# Editing a minibinder against a CHRD domain-containing protein

The target is a CHRD domain-containing protein from Paracoccaceae.

Target sequence, possibly a single domain of the protein: MLTRLTLAAAIAMSFAQAASAEMMNWSATLDQAQETSVDTAVMDAKGSATGTLDTDTGVMTWNITFEGLSGDATGMHFHGPAAKGADAGVAVNIGDISGLTSPSAGQATLTADQMKQVEDGMWYINIHTSANVKGEIRGQVMPAM

Starting binder sequence: NEEEEREEIKEILMKNMTKKELNEMYAMLFEIKKKLAGSENEKAKEFVQTMLEITIEVYQEKQ

In silico complex, binder last:
């Protein structure tokens, strides 16, 4: 009796772990300190992002909020592959998919290489403005535990 | 530990610096970051980056 209940609990925990392994949560905190170069200091600008990556399908979701920008966002992207302090090209054009106003929420399907880059913490979000064409606030995309 | 040291620095800056002074410090730290970009001194780069992060956090939390 007790051994069967213990086995059932172990099997249930194993299935729960396997299910959670197919969906990765991630977050990013966006600020100007993470930019490699800025034209104009905008210390009130900040943002936050959360989302998921379905490692089975490659579908990445996001919900991005921000405030205190120097003006309207002119671009919003995922960039990669790059570690903190390095720059990379556009991987996903967030603004074209889900808009340039806060909140911006959407999804995209990633390639296998892109999924690995995200899992390795090699993507960042960058929000551009006219005052800071190369980016006003930036945040590395980090797996959330 | 690093997290306790970070919080102590935040408390010191919060208590002793105005937003104007934090803005001035941020500008100086950012210029140092730019000059360190080509340096091999990874510890100096990390220190300046940490101070930039703390400075902007305190600035944004300050009334």
């Amino acid at each position: 009796m007790l051994t069967r209940l213990t086995l059932a609990a172990a099997i249930a925990m194993s299935f729960a772990q396997a299910a959670s392994a197919e969906m990765m949560n991630w977050s990013a905190t966006l600020d100007q300190a993470q930019e490699t170069s800025v034209d104009t200091a905008v210390m009130d600008a900040k943002g936050s992002a959360t989302g998921t990556l379905d490692t089975d399908t490659g579908v990445m979701t996001w919900n991005i909020t921000f405030e205190g920008l120097s003006g309207d966002a002119t671009g919003m992207h995922f960039h990669g592959p790059a570690a903190k302090g390095a720059d990379a090209g556009v991987a996903v054009n967030i603004g074209d998919i889900s808009g340039l106003t806060s909140p911006s929420a959407g999804q995209a399907t990633l390639t296998a290489d892109q999924m690995k880059q995200v899992e390795d913490g090699m993507w960042y979000i960058n929000i551009h403005t006219s005052a800071n064409v190369k980016g006003e606030i930036r945040g590395q995309v980090m797996p959330a535990m | 530990n690093e997290e306790e040291e970070r919080e102590e620095i935040k408390e010191i800056l919060m208590k002793n610096m105005t937003k104007k002074e934090l803005n001035e410090m941020y500008a100086m730290l950012f210029e140092i970051k730019k000059k360190l970009a080509g340096s091999e001194n990874e510890k100096a780069k990390e220190f300046v980056q940490t101070m930039l992060e703390i400075t902007i956090e305190v600035y944004q939390e300050k009334q």

All structures and outcomes here are computed predictions, not measurements.

## 1. Y59M

The starting binder is our initial working design. Its Tyr59, on helix 3, rests against the target's Met43 and Asp44. Is the Y59M mutant worse at binding than the working design?

Prediction: Yes, far worse. The mutant cannot be placed reliably on the target, and the edit is dropped. Methionine is hydrophobic but flexible, and probably cannot replace the broad, rigid face that tyrosine offers this loop.

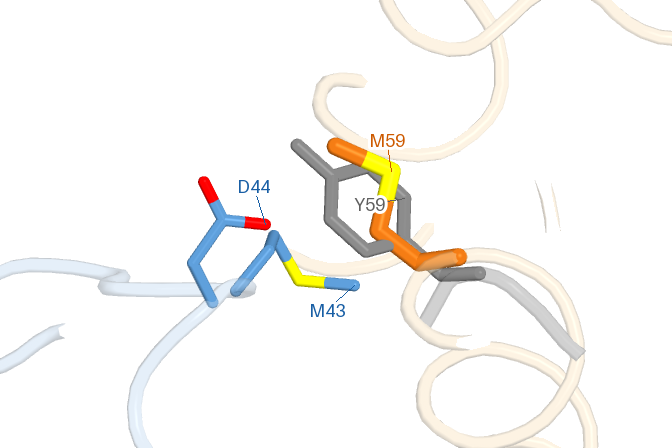
Y59M beside target Met43 and Asp44, with the old side chain in gray, the new one in orange and target residues in blue. The close-ups each come from a single predicted structure, whose polar contacts are dashed; the text follows the consensus of the predictions, so the two can differ.

## 2. Y59I

The same Tyr59, lying against target Met43 and Asp44, now becomes isoleucine. Is Y59I bad news for binding?

Prediction: Yes, very bad news. Again no trustworthy binding position emerges, so Tyr59 stays. With both a flexible and a branched replacement faring badly, hydrophobicity alone seems insufficient. The ring, its hydroxyl or both may matter.

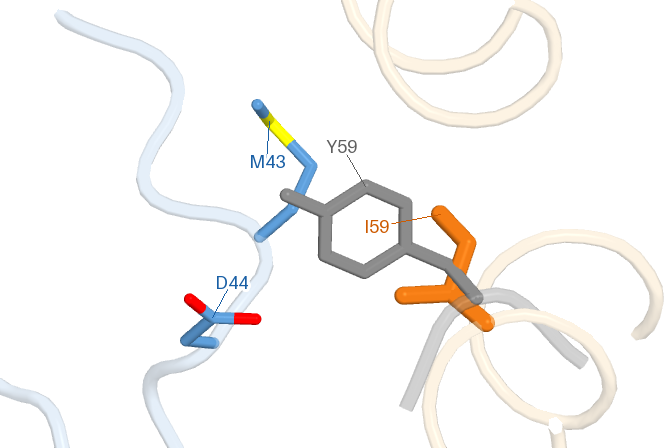
Y59I with target Met43 and Asp44.

## 3. Y26W

On binder helix 2, Tyr26 hydrogen-bonds to the backbone of target Ala33 and touches Met43. Does Y26W impair binding?

Prediction: No, binding is left about the same. Tryptophan loses the hydrogen bond but spreads over target Gln32, Val38, Ala41 and Met43, while binder Ile56 picks up target Gln32. The wider contact plausibly offsets the lost bond. The working design keeps tyrosine.

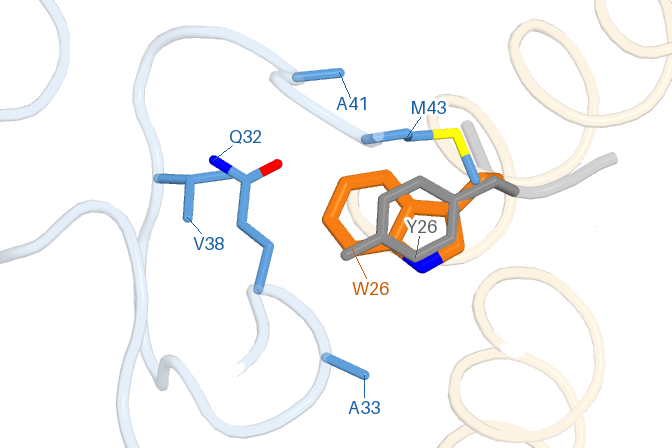
Y26W with target Gln32, Ala33, Val38, Ala41 and Met43.

## 4. Q60E

Gln60, on binder helix 3, hydrogen-bonds to the backbone of target Met43 and Ala45 and leans on Lys46. How does the Q60E mutant compare with the working design in affinity?

Prediction: It falls short, and is set aside. Its placement on the target is uncertain. A negative charge near Lys46 might look attractive, but glutamate lacks the amide NH2 that can donate hydrogen bonds to backbone carbonyls. It may also be repelled by target Asp44.

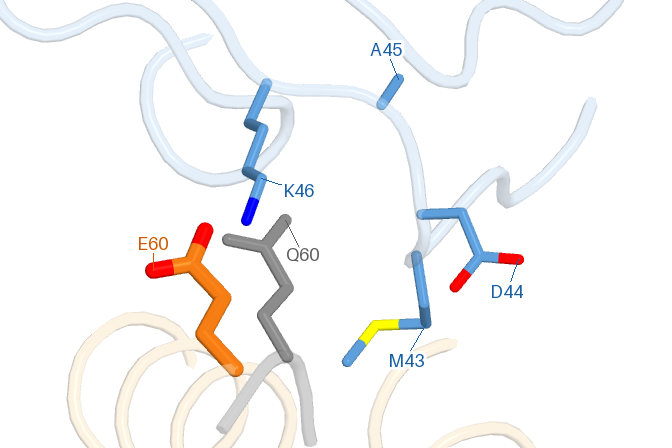
Q60E with target Met43, Asp44, Ala45 and Lys46.

## 5. N23I

Asn23, on binder helix 2, touches only target Met43. If N23I were adopted, would it be worth keeping?

Prediction: Not especially; binding barely changes. Isoleucine meets the same Met43 and finds no new partner, which suggests that a greasier side chain alone adds little here. Asn23 remains for now.

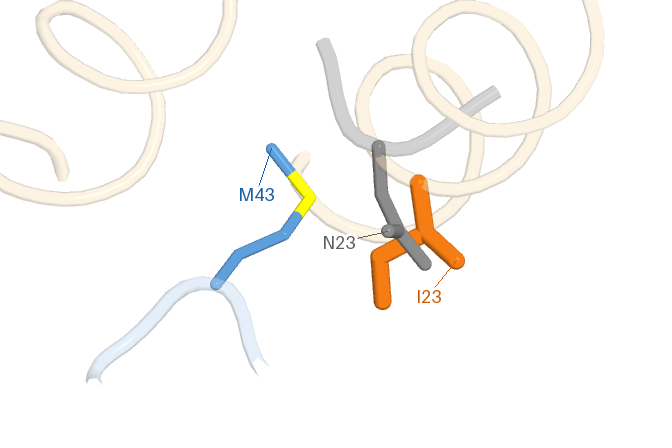
N23I with target Met43.

## 6. I56N

Ile56, on binder helix 3, sits against target Asp31 and Met43. Is I56N likely to strengthen binding?

Prediction: No, it is probably neutral. Asparagine only grazes those two residues, and binder Gln60 loses its hold on target Ala45 and Lys46. Meanwhile, binder Phe30 gains target Gln32, and binder Lys33 gains target Thr36. These shifts may roughly cancel, and the edit is not kept.

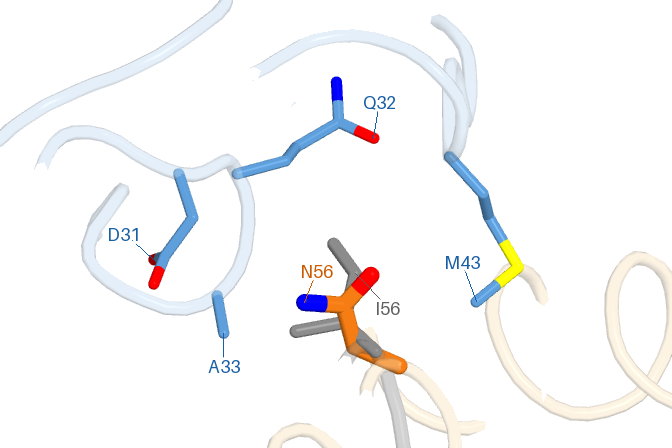
I56N with target Asp31, Gln32, Ala33 and Met43.

## 7. N23H/Y26F

Two edits come together on binder helix 2. Asn23 and Tyr26 both touch target Met43, and Tyr26 also hydrogen-bonds to the target backbone at Ala33. Is the N23H/Y26F mutant worse at binding than the working design?

Prediction: No, it is far better, and becomes the working design. His23 reaches target Ala41 as well as Met43. Phe26 gives up the hydrogen bond but covers target Gln32, Ala33, Ala41 and Met43. Binder Lys33 also gains target Thr36, and binder Ile56 gains target Gln32.

The two rings may fit this surface more closely, with no tyrosine hydroxyl to accommodate. Neither edit is tested alone, so the credit belongs to the pair.

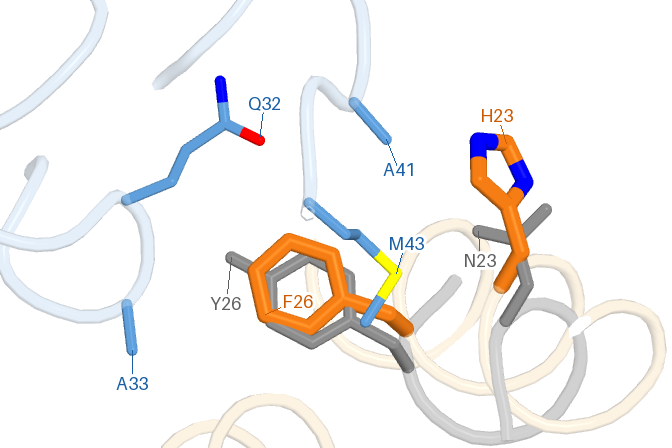
N23H/Y26F with target Gln32, Ala33, Ala41 and Met43.

## 8. F26G

Binder Phe26 now spans target Gln32, Ala33, Ala41 and Met43. Is replacing it with glycine bad news for binding?

Prediction: Yes, it is bad news, and Phe26 stays. Glycine scarcely reaches Met43. Binder Phe30 shifts toward target Gln32 and Ala41, leaving Glu35, Thr36 and Ser37, and binder Leu52 meets target Ala33. These neighbours apparently fill the vacancy only in part. Glycine also tends to destabilize helices.

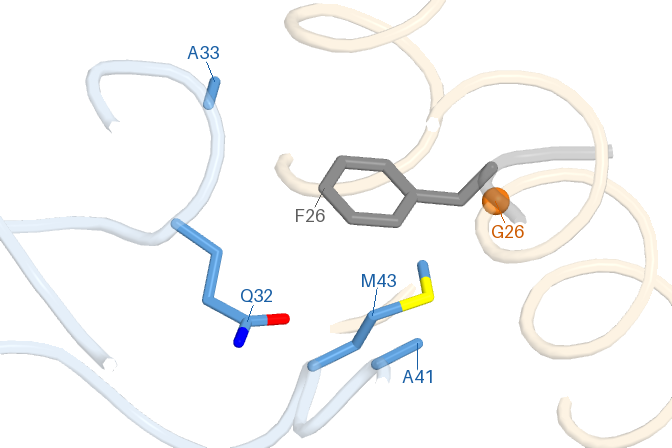
F26G with target Gln32, Ala33, Ala41 and Met43.

## 9. F30H

One turn further along binder helix 2, Phe30 lies along the target loop formed by Glu35, Thr36, Ser37 and Val38. Does F30H impair binding?

Prediction: No, it improves binding greatly, and joins the working design. His30 keeps contact with Glu35 and Val38 and forms a hydrogen bond to the backbone of target Gln32. Binder His23 gains one to the backbone of target Ala41, and binder Leu52 reaches target Ala33, though binder Phe26 loses target Ala41.

Histidine probably suits this largely polar stretch because it keeps a flat ring while adding nitrogens that can pair with the backbone.

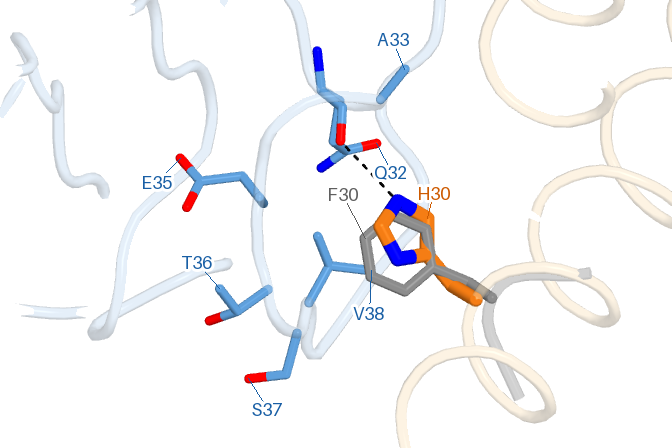
F30H with target Gln32, Ala33, Glu35, Thr36, Ser37 and Val38.

## 10. M28G

Met28 is also on binder helix 2 but has no consistent contact with the target. How does the M28G mutant compare with the working design in affinity?

Prediction: It matches the working design closely. Glycine makes no lasting contact either, so the position seems to lie outside the interface. Any cost to helix stability does not show in this outcome. Met28 is retained.

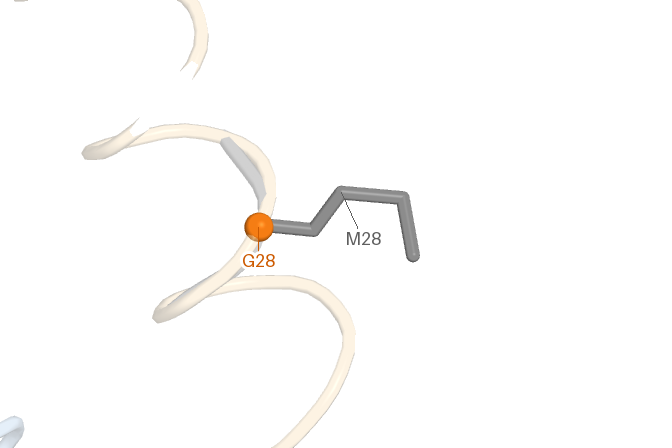
M28G, with no target residue near enough to be drawn.

## 11. L52F

Leu52, on binder helix 3, touches target Ala33. If L52F were adopted, would it be worth keeping?

Prediction: No, binding declines sharply, and Leu52 stays. The modelled complex has no dependable arrangement, so contacts cannot tell us why. One possibility is that the bulkier ring crowds Ala33 or disturbs the binder's own helix packing.

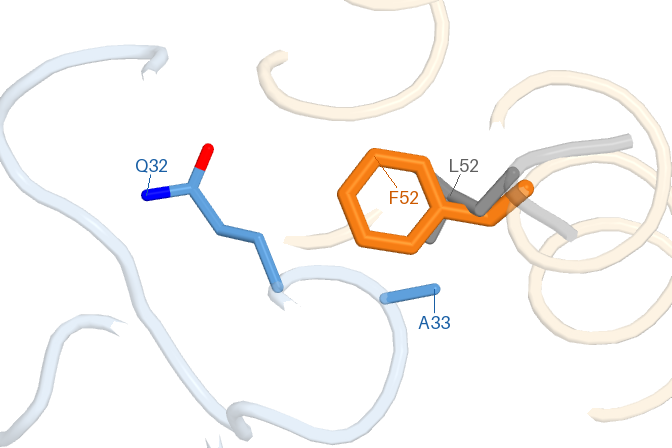
L52F with target Gln32 and Ala33.

## 12. I56L

In the current working design, Ile56 touches only target Met43. Is I56L likely to strengthen binding?

Prediction: Yes, likely, and the edit is carried forward. Leu56 contacts target Asp31 as well as Met43. Elsewhere, binder His30, Lys33 and Leu52 lose their packing with target Glu35, Thr36 and Ala33, respectively, so the contacts do not fully explain the gain.

Leucine branches farther from the backbone and favors helices more than isoleucine does. Since polar asparagine was tolerated here earlier, shape may count for more than hydrophobicity.

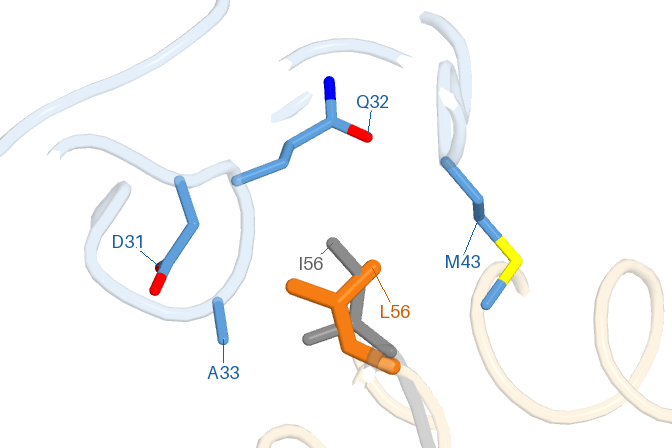
I56L with target Asp31, Gln32, Ala33 and Met43.

## 13. F26N

With Leu56 in place, binder Phe26 again touches target Gln32, Ala33, Ala41 and Met43. Is the F26N mutant worse at binding than the working design?

Prediction: Yes, far worse, and it is discarded. Asparagine keeps only Met43. Binder His23, His30 and Lys34 also lose their hydrogen bonds to the target backbone at Ala41, Gln32 and Val38, respectively. This suggests that the large ring helps seat helix 2 so that its neighbours can form those bonds.

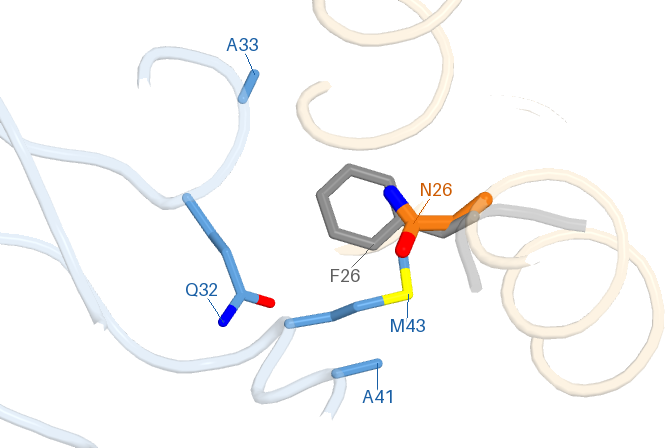
F26N with target Gln32, Ala33, Ala41 and Met43.

## 14. F26L

Leucine now replaces binder Phe26 amid target Gln32, Ala33, Ala41 and Met43. Is F26L bad news for binding?

Prediction: Yes, very bad news. No convincing complex is found, and the working design is unchanged. Leucine preserves the nonpolar character, so what it lacks is probably the ring's reach and flat face.

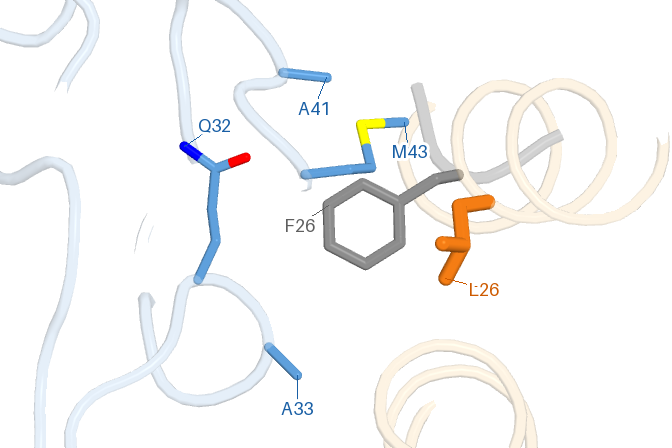
F26L with target Gln32, Ala33, Ala41 and Met43.

## 15. F26I

Isoleucine takes the place of binder Phe26, the ring covering target Gln32, Ala33, Ala41 and Met43. Does F26I impair binding?

Prediction: Yes, severely, so Phe26 is kept. This mutant also has no reliable placement, consistent with a site that prefers a broad ring to a branched chain. Why glycine cost less is unclear, although it was tested while the binder still had Phe30 to shift toward the gap.

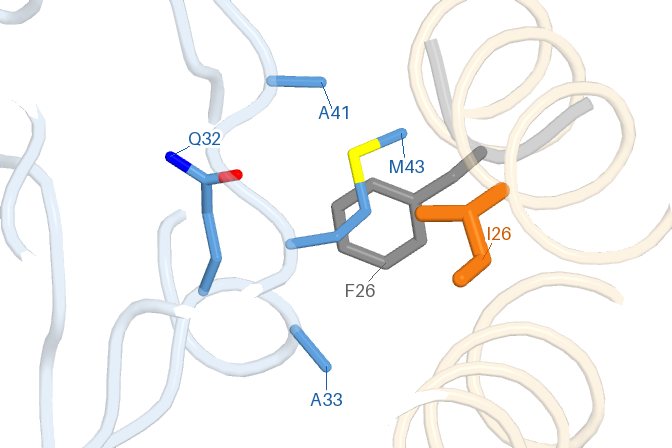
F26I with target Gln32, Ala33, Ala41 and Met43.

## 16. K33R/L52V

Lys33, on binder helix 2, hydrogen-bonds to the backbone of target Ala33 and Glu35. Leu52, on helix 3, now only brushes target Ala33. How does the K33R/L52V mutant compare with the working design in affinity?

Prediction: It falls far short, and neither edit is kept. Arg33 retains both bonds and adds target Thr36, while binder Val52 and Leu56 both meet target Ala33. However, binder His30 loses its bond to target Gln32, binder Phe26 leaves target Ala33, and binder Lys34 leaves target Ser37.

The new contacts may come at the price of a poorer fit along helix 2. We cannot tell which edit is responsible.

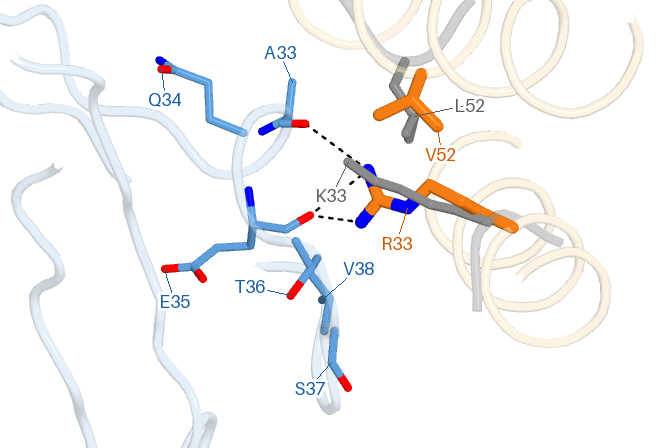
K33R/L52V with target Ala33, Gln34, Glu35, Thr36, Ser37 and Val38.

## 17. F26H

Histidine replaces binder Phe26, which contacts target Gln32, Ala33, Ala41 and Met43. If F26H were adopted, would it be worth keeping?

Prediction: No, binding declines, though less than with asparagine, leucine or isoleucine. His26 holds only Met43. Binder His30 gains packing with target Gln32, but binder His23 loses its packing with target Ala41. A flat ring seems to help, yet this one is probably too small and polar to cover the patch. Phe26 stays.

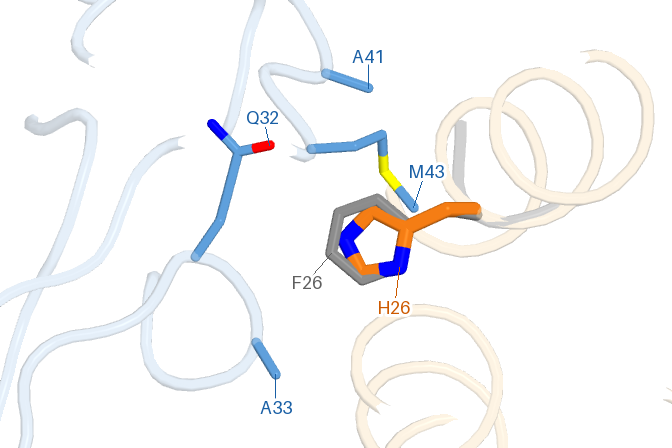
F26H with target Gln32, Ala33, Ala41 and Met43.

## What this target wants from a binder

The best design carries N23H/Y26F/F30H/I56L. It is predicted to bind far better than the starting binder, and its interface is modelled with confidence.

Final sequence: NEEEEREEIKEILMKNMTKKELHEMFAMLHEIKKKLAGSENEKAKEFVQTMLEITLEVYQEKQ

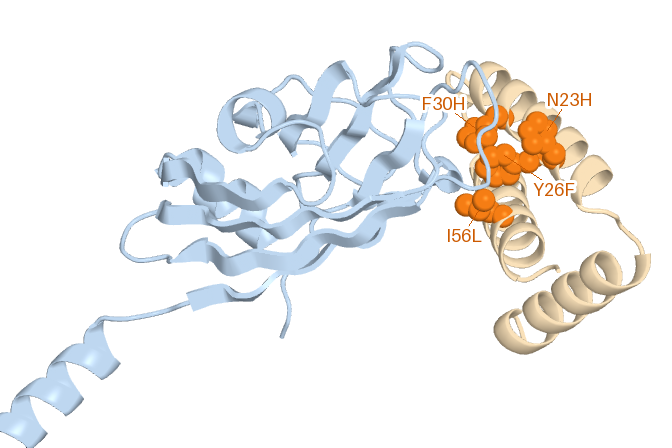
The whole final complex, with the target in pale blue, the binder in pale orange and side chains that differ from the start as orange spheres.

The predictions favor a binder that surrounds target Met43 with side chains from helices 2 and 3. Position 26 calls for a large aromatic ring, with phenylalanine covering target Gln32, Ala33, Ala41 and Met43 in the best design. Position 56 favors leucine against target Asp31 and Met43, and position 59 favors tyrosine against target Met43 and Asp44.

Around this packing, the predictions favor polar side chains that hydrogen-bond to the target's backbone. Binder His30 bonds to target Gln32, and binder His23, introduced together with Phe26, bonds to target Ala41. Binder Lys33 reaches target Ala33 and Glu35, while binder Lys34, Gln49 and Gln60 reach target Val38, Ala33 and Met43, respectively. Lys34 and Gln49 were never varied, so their importance is inferred from contacts alone.

The predictions disfavor small or branched side chains at binder position 26, methionine or isoleucine at 59, glutamate at 60, phenylalanine at 52, and the K33R/L52V pair. Above all, they favor chemistry matched to each site: histidine beats phenylalanine at position 30, where it finds a backbone partner, but loses to it at position 26, where broad coverage seems to matter more.